# Nanobody design against a bacterial PqqD family protein

Target, a bacterial PqqD family protein: MFRKKENEKALSRREIIDQWLELFPFRQMDYESGDDDRITVLVPHPENWLTRKLLPKPKHPAQKIRLDEIGSFVWRHFDGKHSINTICEKLDEKFGKRVESSRERTVIFAQQLYKNSYIKVFSKKNSDQSTAEDPAGDL

Starting nanobody binder, numbered sequentially along the chain: QVQLQESGGGLVQAGGSLRLSCAASGNTFSNDPMGWYRQAPGKEREFVAAIISEWLTNYADSVKGRFTISRDNAKNTVYLQMNSLKPEDTAVYYCASLFDDYWGQGTQVTVSS

Modelled complex:
Amino acid sequence: MFRKKENEKALSRREIIDQWLELFPFRQMDYESGDDDRITVLVPHPENWLTRKLLPKPKHPAQKIRLDEIGSFVWRHFDGKHSINTICEKLDEKFGKRVESSRERTVIFAQQLYKNSYIKVFSKKNSDQSTAEDPAGDL
Amino acid sequence: QVQLQESGGGLVQAGGSLRLSCAASGNTFSNDPMGWYRQAPGKEREFVAAIISEWLTNYADSVKGRFTISRDNAKNTVYLQMNSLKPEDTAVYYCASLFDDYWGQGTQVTVSS
């Protein structure tokens, strides 16, 4: 069931993609760069604040989740300086056929990370940013 | 409320393959991290695989290279492709929503030698 933020009409799939392509995603999670240019995202465990209160030094203060090669490339560009459209152009150039339908797939990836608070999204480049966006509609 | 329904389990010979499905009903499922867990008789439930995005997945060491988790957002369904199955993979497999603590009923996978 889909609900619009301000209207009763749902955005079309194309309208959602077009809206997101112009956004500038910015990472909100710590991460590590490893071998093979792979990124590991450090995601706080939801129970960690209570567990930390009971444990003086937790063994795993954050869950480590590894991005594959394509995801790692995209994550590196979630720096508030690149629109999703620009990131897709770079994906197409670097990976070619391995990333067919790059715009739809990158928007889906960004939406998933946004919904989980791994990124924020902005309507302008980092230097012009004032307020994070809360875009309507899911793919 | 999200409801999760697993399917695709069964009996298979070692070395074989199965594909499990987890259909979600309700709303907002396409954005939640999803996972597969399994529980063999007399053992605690253990992590198998998780998917946040097609490019962001995690696997237990015991299944890396053999199992693949994937997601079809249009169908609100998460899949677990299990290849090169071993008797040690015999368990009830559960689909779960990782942040909301919703669980399916489980589907039995039995791998005979």
């Amino acid at each position: 069931m889909f609900r619009k933020k301000e209207n009763e009409k749902a955005l079309s799939r194309r309208e959602i993609i077009d809206q997101w392509l112009e956004l500038f995603p910015f990472r909100q999670m710590d991460y590590e760069s490893g071998d093979d240019d792979r990124i590991t995202v450090l995601v706080p465990h939801p129970e960690n604040w209570l567990t930390r209160k009971l444990l003086p030094k937790p063994k795993h203060p954050a869950q480590k989740i590894r991005l594959d090669e394509i995801g790692s490339f995209v994550w590196r560009h979630f720096d508030g300086k690149h629109s999703i459209n620009t990131i897709c152009e770079k994906l197409d150039e670097k990976f070619g056929k391995r990333v067919e339908s790059s715009r739809e797939r990158t928007v889906i990836f960004a939406q998933q990370l946004y919904k989980n608070s791994y990124i924020k999204v902005f309507s302008k480049k980092n230097s012009d940013q004032s307020t994070a966006e809360d875009p309507a509609g899911d793919l | 409320q999200v409801q999760l329904q697993e399917s695709g389990g069964g009996l298979v010979q070692a070395g074989g393959s199965l594909r499990l499905s987890c259909a979600a009903s309700g709303n907002t499922f396409s954005n939640d991290p999803m996972g597969w867990y399994r529980q063999a008789p007399g053992k605690e439930r253990e992590f198998v695989a998780a998917i946040i995005s097609e490019w962001l997945t995690n696997y237990a060491d015991s299944v890396k290279g053999r199992f693949t988790i994937s997601r079809d957002n249009a169908k609100n369904t998460v899949y677990l492709q299990m290849n090169s199955l071993k008797p040690e993979d015999t368990a009830v497999y559960y689909c779960a929503s990782l942040f909301d603590d919703y669980w399916g009923q489980g589907t039995q996978v039995t791998v005979s030698s």

All structures and outcomes here are computed, so each ranking reflects a predicted interface and not a measurement.

## 1. Positions 33 and 52

With Pro33→Ile in CDR1 and Ile52→Leu in CDR2, the binder ranks better than the starting design. The start has no reliable pose, whereas now Ile33 rests against the target's Ile65 and Leu52 against its Tyr118. Both pairings plausibly bury hydrophobic surface, though this step cannot divide the credit. The design becomes the template, the running best on which further substitutions are made.

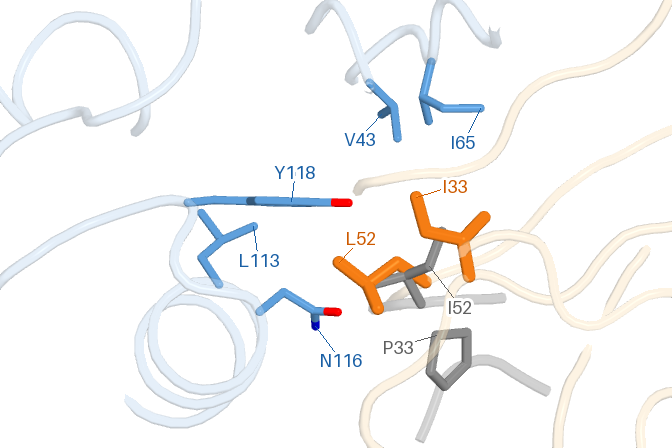
Ile52→Leu and Pro33→Ile near the target's Ile65 and Tyr118, with old side chains in gray, new ones in orange and target residues in blue. Dashes in these pictures mark polar contacts in a single prediction; the description keeps to bonds found in a majority of the models.

## 2. Position 31

Asn31→Leu in CDR1 ranks far better and is kept. Asn31 lies against the target's Lys115 and makes a backbone hydrogen bond to Asn116, while leucine only grazes Gln112 and Asn116. The pose shifts: binder Asp32 gains contact with Asn116 and a hydrogen bond to Tyr118, and binder Ser53 meets Phe109, although Asn58 loses its bond to the target's Lys64 backbone. The benefit probably comes from this reseating more than from leucine's own contacts.

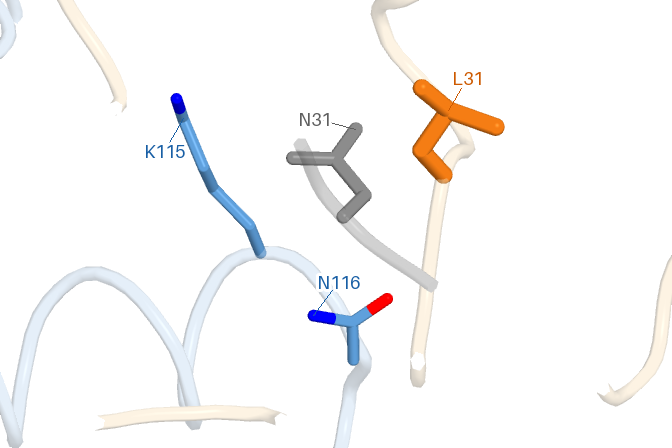
Asn31→Leu with the target's Lys115 and Asn116.

## 3. Positions 28 and 56

Thr28→Met in CDR1 and Leu56→Ala in CDR2 together rank far better, and both enter the template. Thr28 has no consistent contact, and methionine just brushes the target's Gln112. Leu56 presses on the target's Ile65 and Leu67, while alanine only skims these and Arg66. Binder Leu52 now reaches Ile65, so a smaller residue at 56 may let CDR2 settle closer, but neither substitution is tested alone.

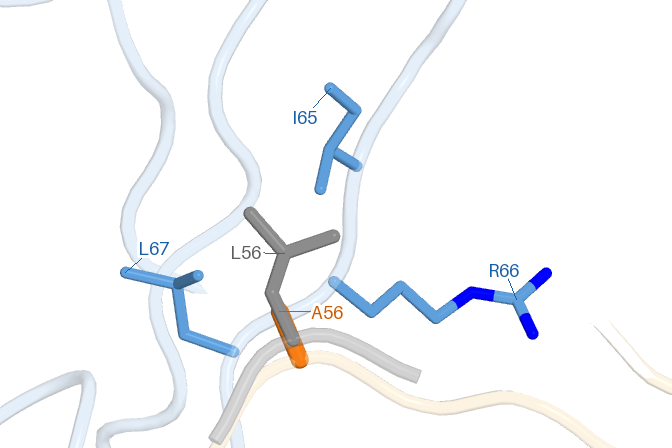
Leu56→Ala with the target's Ile65, Arg66 and Leu67.

## 4. Positions 29, 52 and 98

Combining Phe29→Arg, Leu52→Ala and, in CDR3, Leu98→Phe gives a design that ranks far worse, so the template stands. Phe29 lies across the target's Gln111, Gln112, Lys115, Asp138 and Leu139, whereas arginine hardly reaches Lys115, a like charge. Ala52 loses Tyr118 and keeps only faint contact with Ile65 and Gln112. Phe98 finds the target's His60, but the pose moves and binder Ser30, Asp32 and Phe99 all lose contacts. Removing two well-packed hydrophobic side chains is the likely cause.

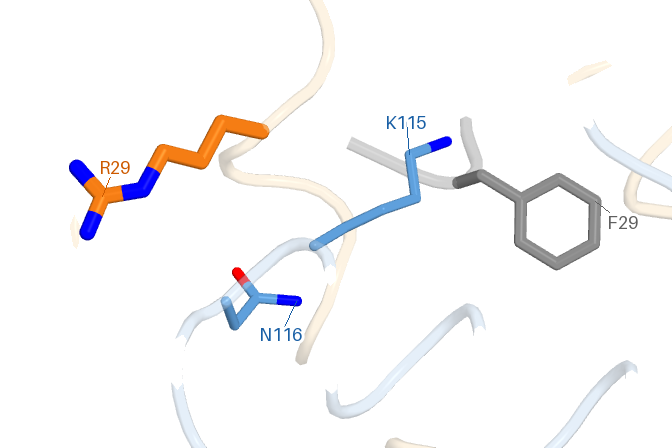
Phe29→Arg with the target's Lys115 and Asn116, the old binder laid onto the new pose.

## 5. Positions 52 and 56

Leu52→Thr with Ala56→Leu ranks far worse and is discarded. The template's Leu52 sits against the target's Ile65, Gln112 and Tyr118, but the variant has no dependable pose in which to compare contacts. Earlier designs dock with leucine at 56, which points to the short, polar threonine as the cause of the lost pose, though restoring Leu56 may also cost something.

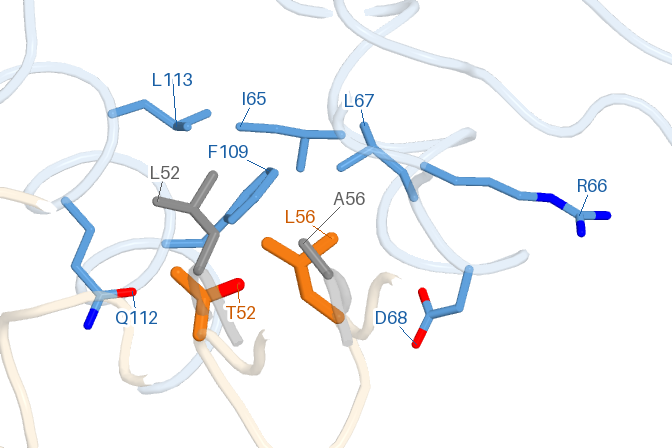
Leu52→Thr and Ala56→Leu near the target's Ile65, Leu67 and Gln112.

## 6. Positions 55 and 99

The pair Trp55→Leu in CDR2 and Phe99→Thr in CDR3 ranks far worse, and both aromatics stay. Trp55 covers the target's Asp68, Ile70, Gly71, Val74, Arg105, Thr106 and Phe109. Leucine retains the backbone-to-backbone hydrogen bond with Asp68 but packs only against Asp68, Gly71 and Phe109, apparently too small for a site that suits an indole ring. Thr99 trades packing on the target's Val43 and Gln63 for a hydrogen bond to Asn116, and CDR1 contacts rearrange as the pose shifts. Either substitution could drive the drop.

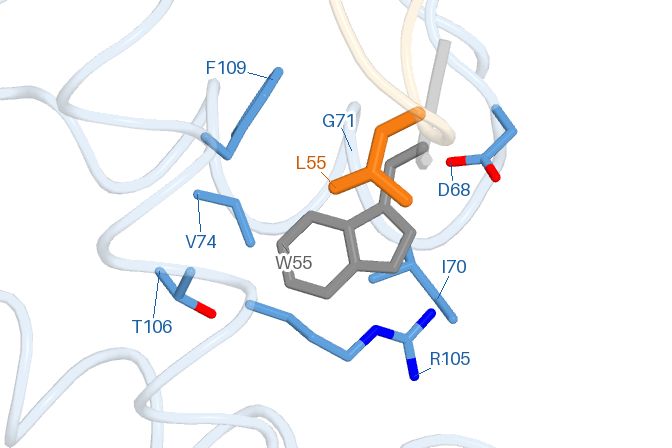
Trp55→Leu among the target's Asp68, Ile70, Val74, Arg105 and Phe109.

## 7. Positions 30, 33 and 98

After Ser30→Asn, Ile33→Val and Leu98→Ile, the design ranks better, and all three carry forward. Residue 30 gives up its backbone hydrogen bond to the target's Asn116 and only lightly meets that residue and Lys115. Val33 holds Ile65 as isoleucine does, and neither residue at 98 makes a lasting contact. The gains appear nearby: binder Asn27 hydrogen-bonds to Asp138, while Phe29 adds packing on Ile108 and a backbone bond to Asn116. A subtle adjustment of CDR1 seems likely, with no single substitution clearly responsible.

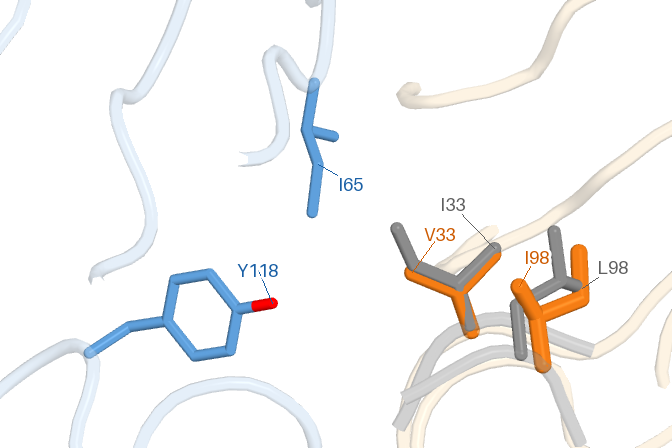
Ile33→Val and Leu98→Ile with the target's Ile65 and Tyr118.

## 8. Positions 52 and 56

Introducing Leu52→Ile and Ala56→Pro yields a binder that ranks far worse, and the template is unchanged. Leu52 now nestles among the target's Ile65, Gln112, Leu113 and Tyr118, while the variant cannot be placed with confidence. Isoleucine branches closer to the backbone, and proline restricts the loop right beside binder Trp55, so either could distort CDR2.

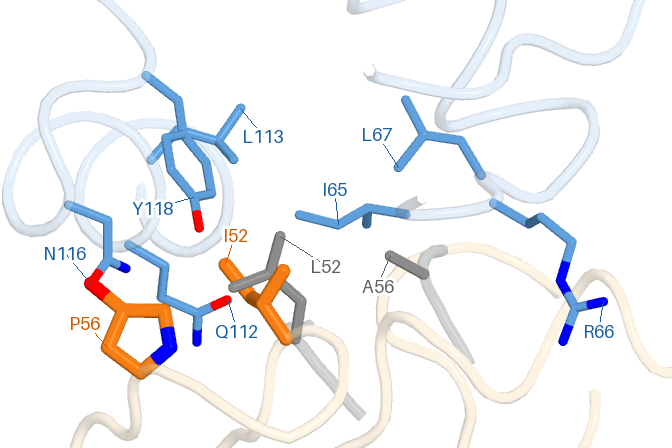
Leu52→Ile and Ala56→Pro near the target's Ile65, Leu67, Leu113 and Tyr118.

## 9. Position 31

On its own, Leu31→Asp ranks far worse and is dropped. The backbone of Leu31 hydrogen-bonds to the target's Gln112 and Asn116, and aspartate keeps only the Asn116 bond, with no salt bridge to nearby Lys115. In the shifted pose binder Asn30 picks up Gln112, but Asn27 loses Asp138 and Phe29 loses Ile108 and Gln111. As in step 2, leucine seems to help position the loop in a way that a polar side chain of similar size does not.

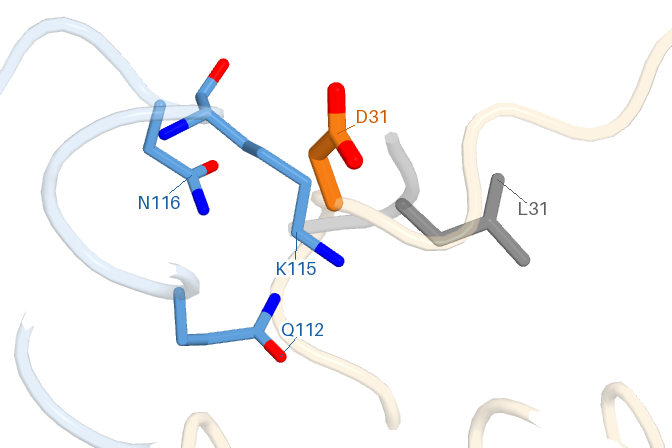
Leu31→Asp with the target's Gln112, Lys115 and Asn116.

## 10. Position 52

Leu52→Ile, this time alone, ranks far worse, so leucine remains. Isoleucine still meets the target's Ile65 and Tyr118 but misses Gln112 and Leu113. The pose changes, taking binder Asn27 off Asp138 and costing Phe29 its contact with Ile108 and its bond to Asn116. Because the two side chains are isomers, shape evidently matters here as well as hydrophobicity.

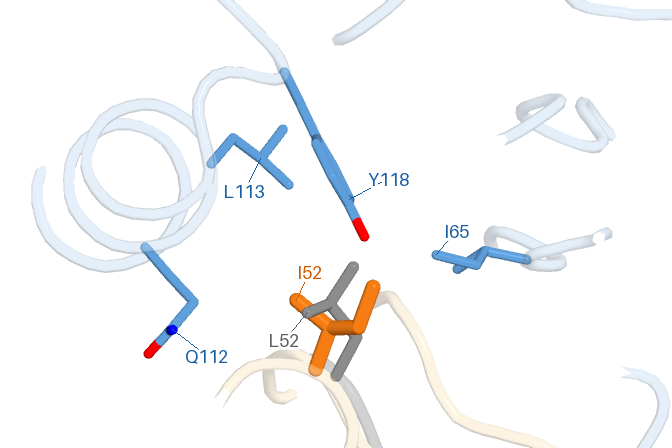
Leu52→Ile among the target's Ile65, Gln112, Leu113 and Tyr118.

## 11. Positions 31 and 52

A design carrying Leu31→Val and Leu52→Ile ranks far worse and is set aside. Val31 leans on the target's Lys115 in place of the backbone bonds to Gln112 and Asn116, and Ile52 keeps Ile65 and Gln112 but not Leu113 or Tyr118. Binder Asn27 and Phe29 again lose contacts as the pose moves. Ile52 alone causes a large drop in step 10, so valine's own effect is unclear.

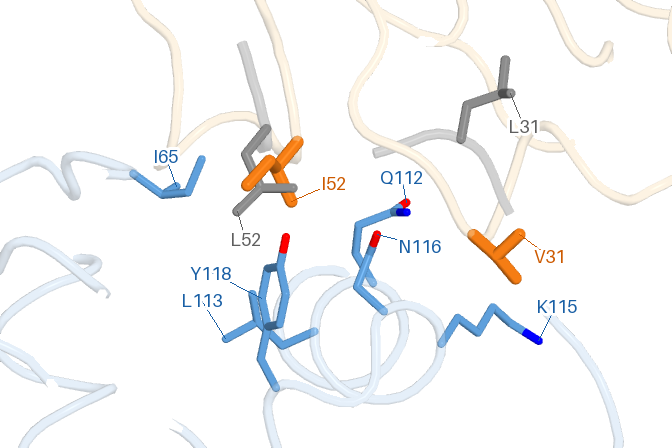
Leu52→Ile and Leu31→Val near the target's Ile65, Gln112, Lys115 and Tyr118.

## 12. Positions 30 and 32

With Asn30→Asp and Asp32→Met, the binder ranks far worse, and neither is adopted. Asp30 replaces faint contacts with a salt bridge to the target's Lys115 and a backbone bond to Gln112. Met32, however, has no stable contact, whereas Asp32 packs against Asn116 and Tyr118 and hydrogen-bonds to the tyrosine. The pose shifts and binder Asn27 and Phe29 lose contacts. An exposed salt bridge may be poor compensation for these losses, though the two substitutions are not separated.

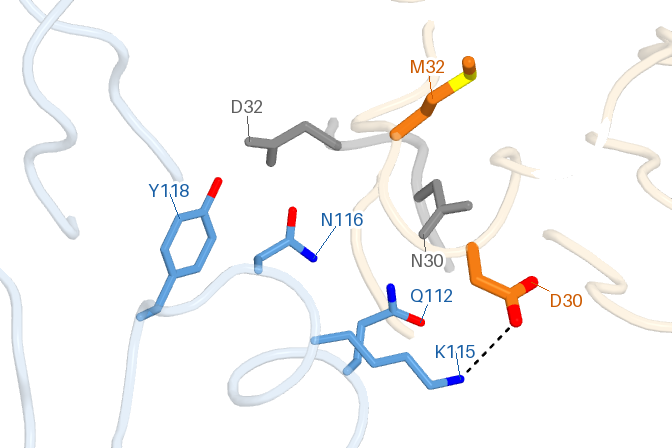
Asn30→Asp and Asp32→Met with the target's Gln112, Lys115, Asn116 and Tyr118.

## 13. Positions 32, 52 and 56

Asp32→Asn, Leu52→Ser and Ala56→Gln together rank far worse, leaving the template as it is. No credible pose emerges. Serine is a small, polar stand-in for the leucine that packs against the target's Ile65 and Leu113, making it a likely contributor. Removing the charge beside the target's Tyr118 and adding bulk at 56 could also matter.

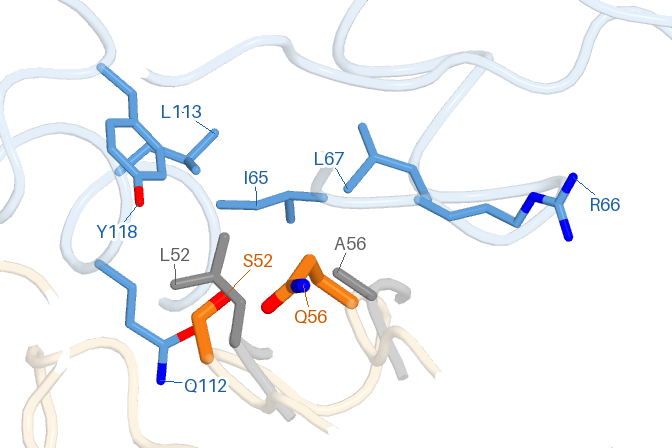
Ala56→Gln and Leu52→Ser near the target's Ile65, Leu67, Leu113 and Tyr118.

## 14. Positions 33 and 101

Val33→Phe, paired with Asp101→Gly in CDR3, ranks worse and is not retained. Phenylalanine contacts the target's Ile65 just as valine does, and glycine loses only a glancing contact with Lys59. Yet the pose shifts, separating binder Asn27 from Asp138 and Phe29 from Ile108 and Gln111. The larger ring may push CDR1 away, or glycine may loosen CDR3; the contacts do not settle which.

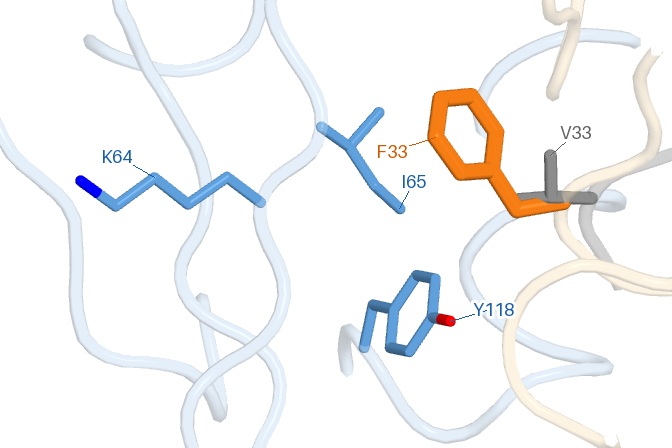
Val33→Phe with the target's Lys64, Ile65 and Tyr118.

## 15. Position 52

The single substitution Leu52→Ala ranks far worse and is rejected. Alanine keeps the target's Ile65 but cannot reach Gln112, Leu113 or Tyr118. Binder Phe29 also loses its packing on Ile108 and Gln111 and its backbone bond to Gln112, which suggests that filling this site helps hold CDR1 against the target helix.

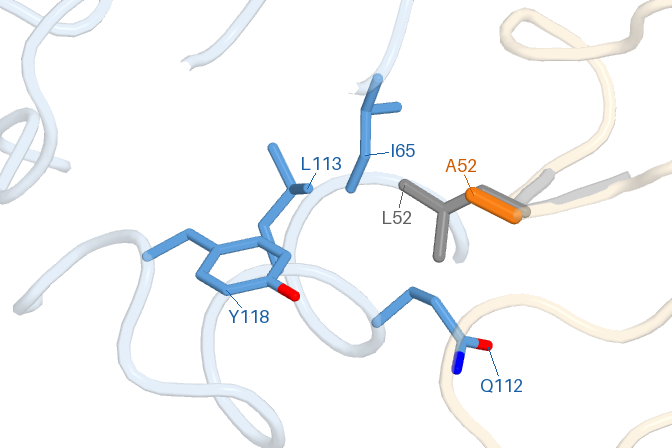
Leu52→Ala among the target's Ile65, Gln112, Leu113 and Tyr118.

## The final design

The best design is the template from step 7, which ranks far better than the start and has a confidently predicted interface. It carries Thr28→Met, Ser30→Asn, Asn31→Leu, Pro33→Val, Ile52→Leu, Leu56→Ala and Leu98→Ile.

Final sequence: QVQLQESGGGLVQAGGSLRLSCAASGNMFNLDVMGWYRQAPGKEREFVAAILSEWATNYADSVKGRFTISRDNAKNTVYLQMNSLKPEDTAVYYCASIFDDYWGQGTQVTVSS

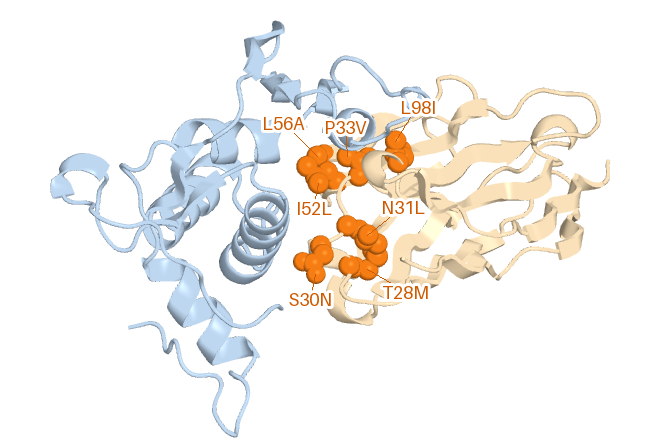
The final complex, with the target in pale blue, the binder in pale orange and side chains that differ from the start as orange spheres.

## What this target wants

The predictions favor hydrophobic side chains of specific shape. The clearest case is binder Leu52, which bridges the target's strand at Ile65, its helix at Gln112 and Leu113, and Tyr118. Binder Phe29 lies along that helix, Trp55 fills the site between Asp68 and Phe109, and Phe99 covers Val43, Gln63 and Ile65. These aromatics are replaced only in combinations, so their individual weight is inferred from contacts.

In the binder's CDR1, the predictions favor leucine at 31, whose backbone bonds to the target's Gln112 and Asn116, along with aspartate at 32 to meet Tyr118 and a modest aliphatic residue at 33 against Ile65. Alanine appears to suit 56. Polar contacts complete the modelled interface: binder Asn27 with Asp138, Glu54 with Arg105, and framework Arg71 and Asn73 with Gln112.

The predictions disfavor smaller or β-branched residues at 52, asparagine or aspartate at 31, and combinations that give up the aromatics or Asp32. A new contact is no guarantee of progress, since many lower-ranked designs gain one while pulling binder Phe29 away from the target helix.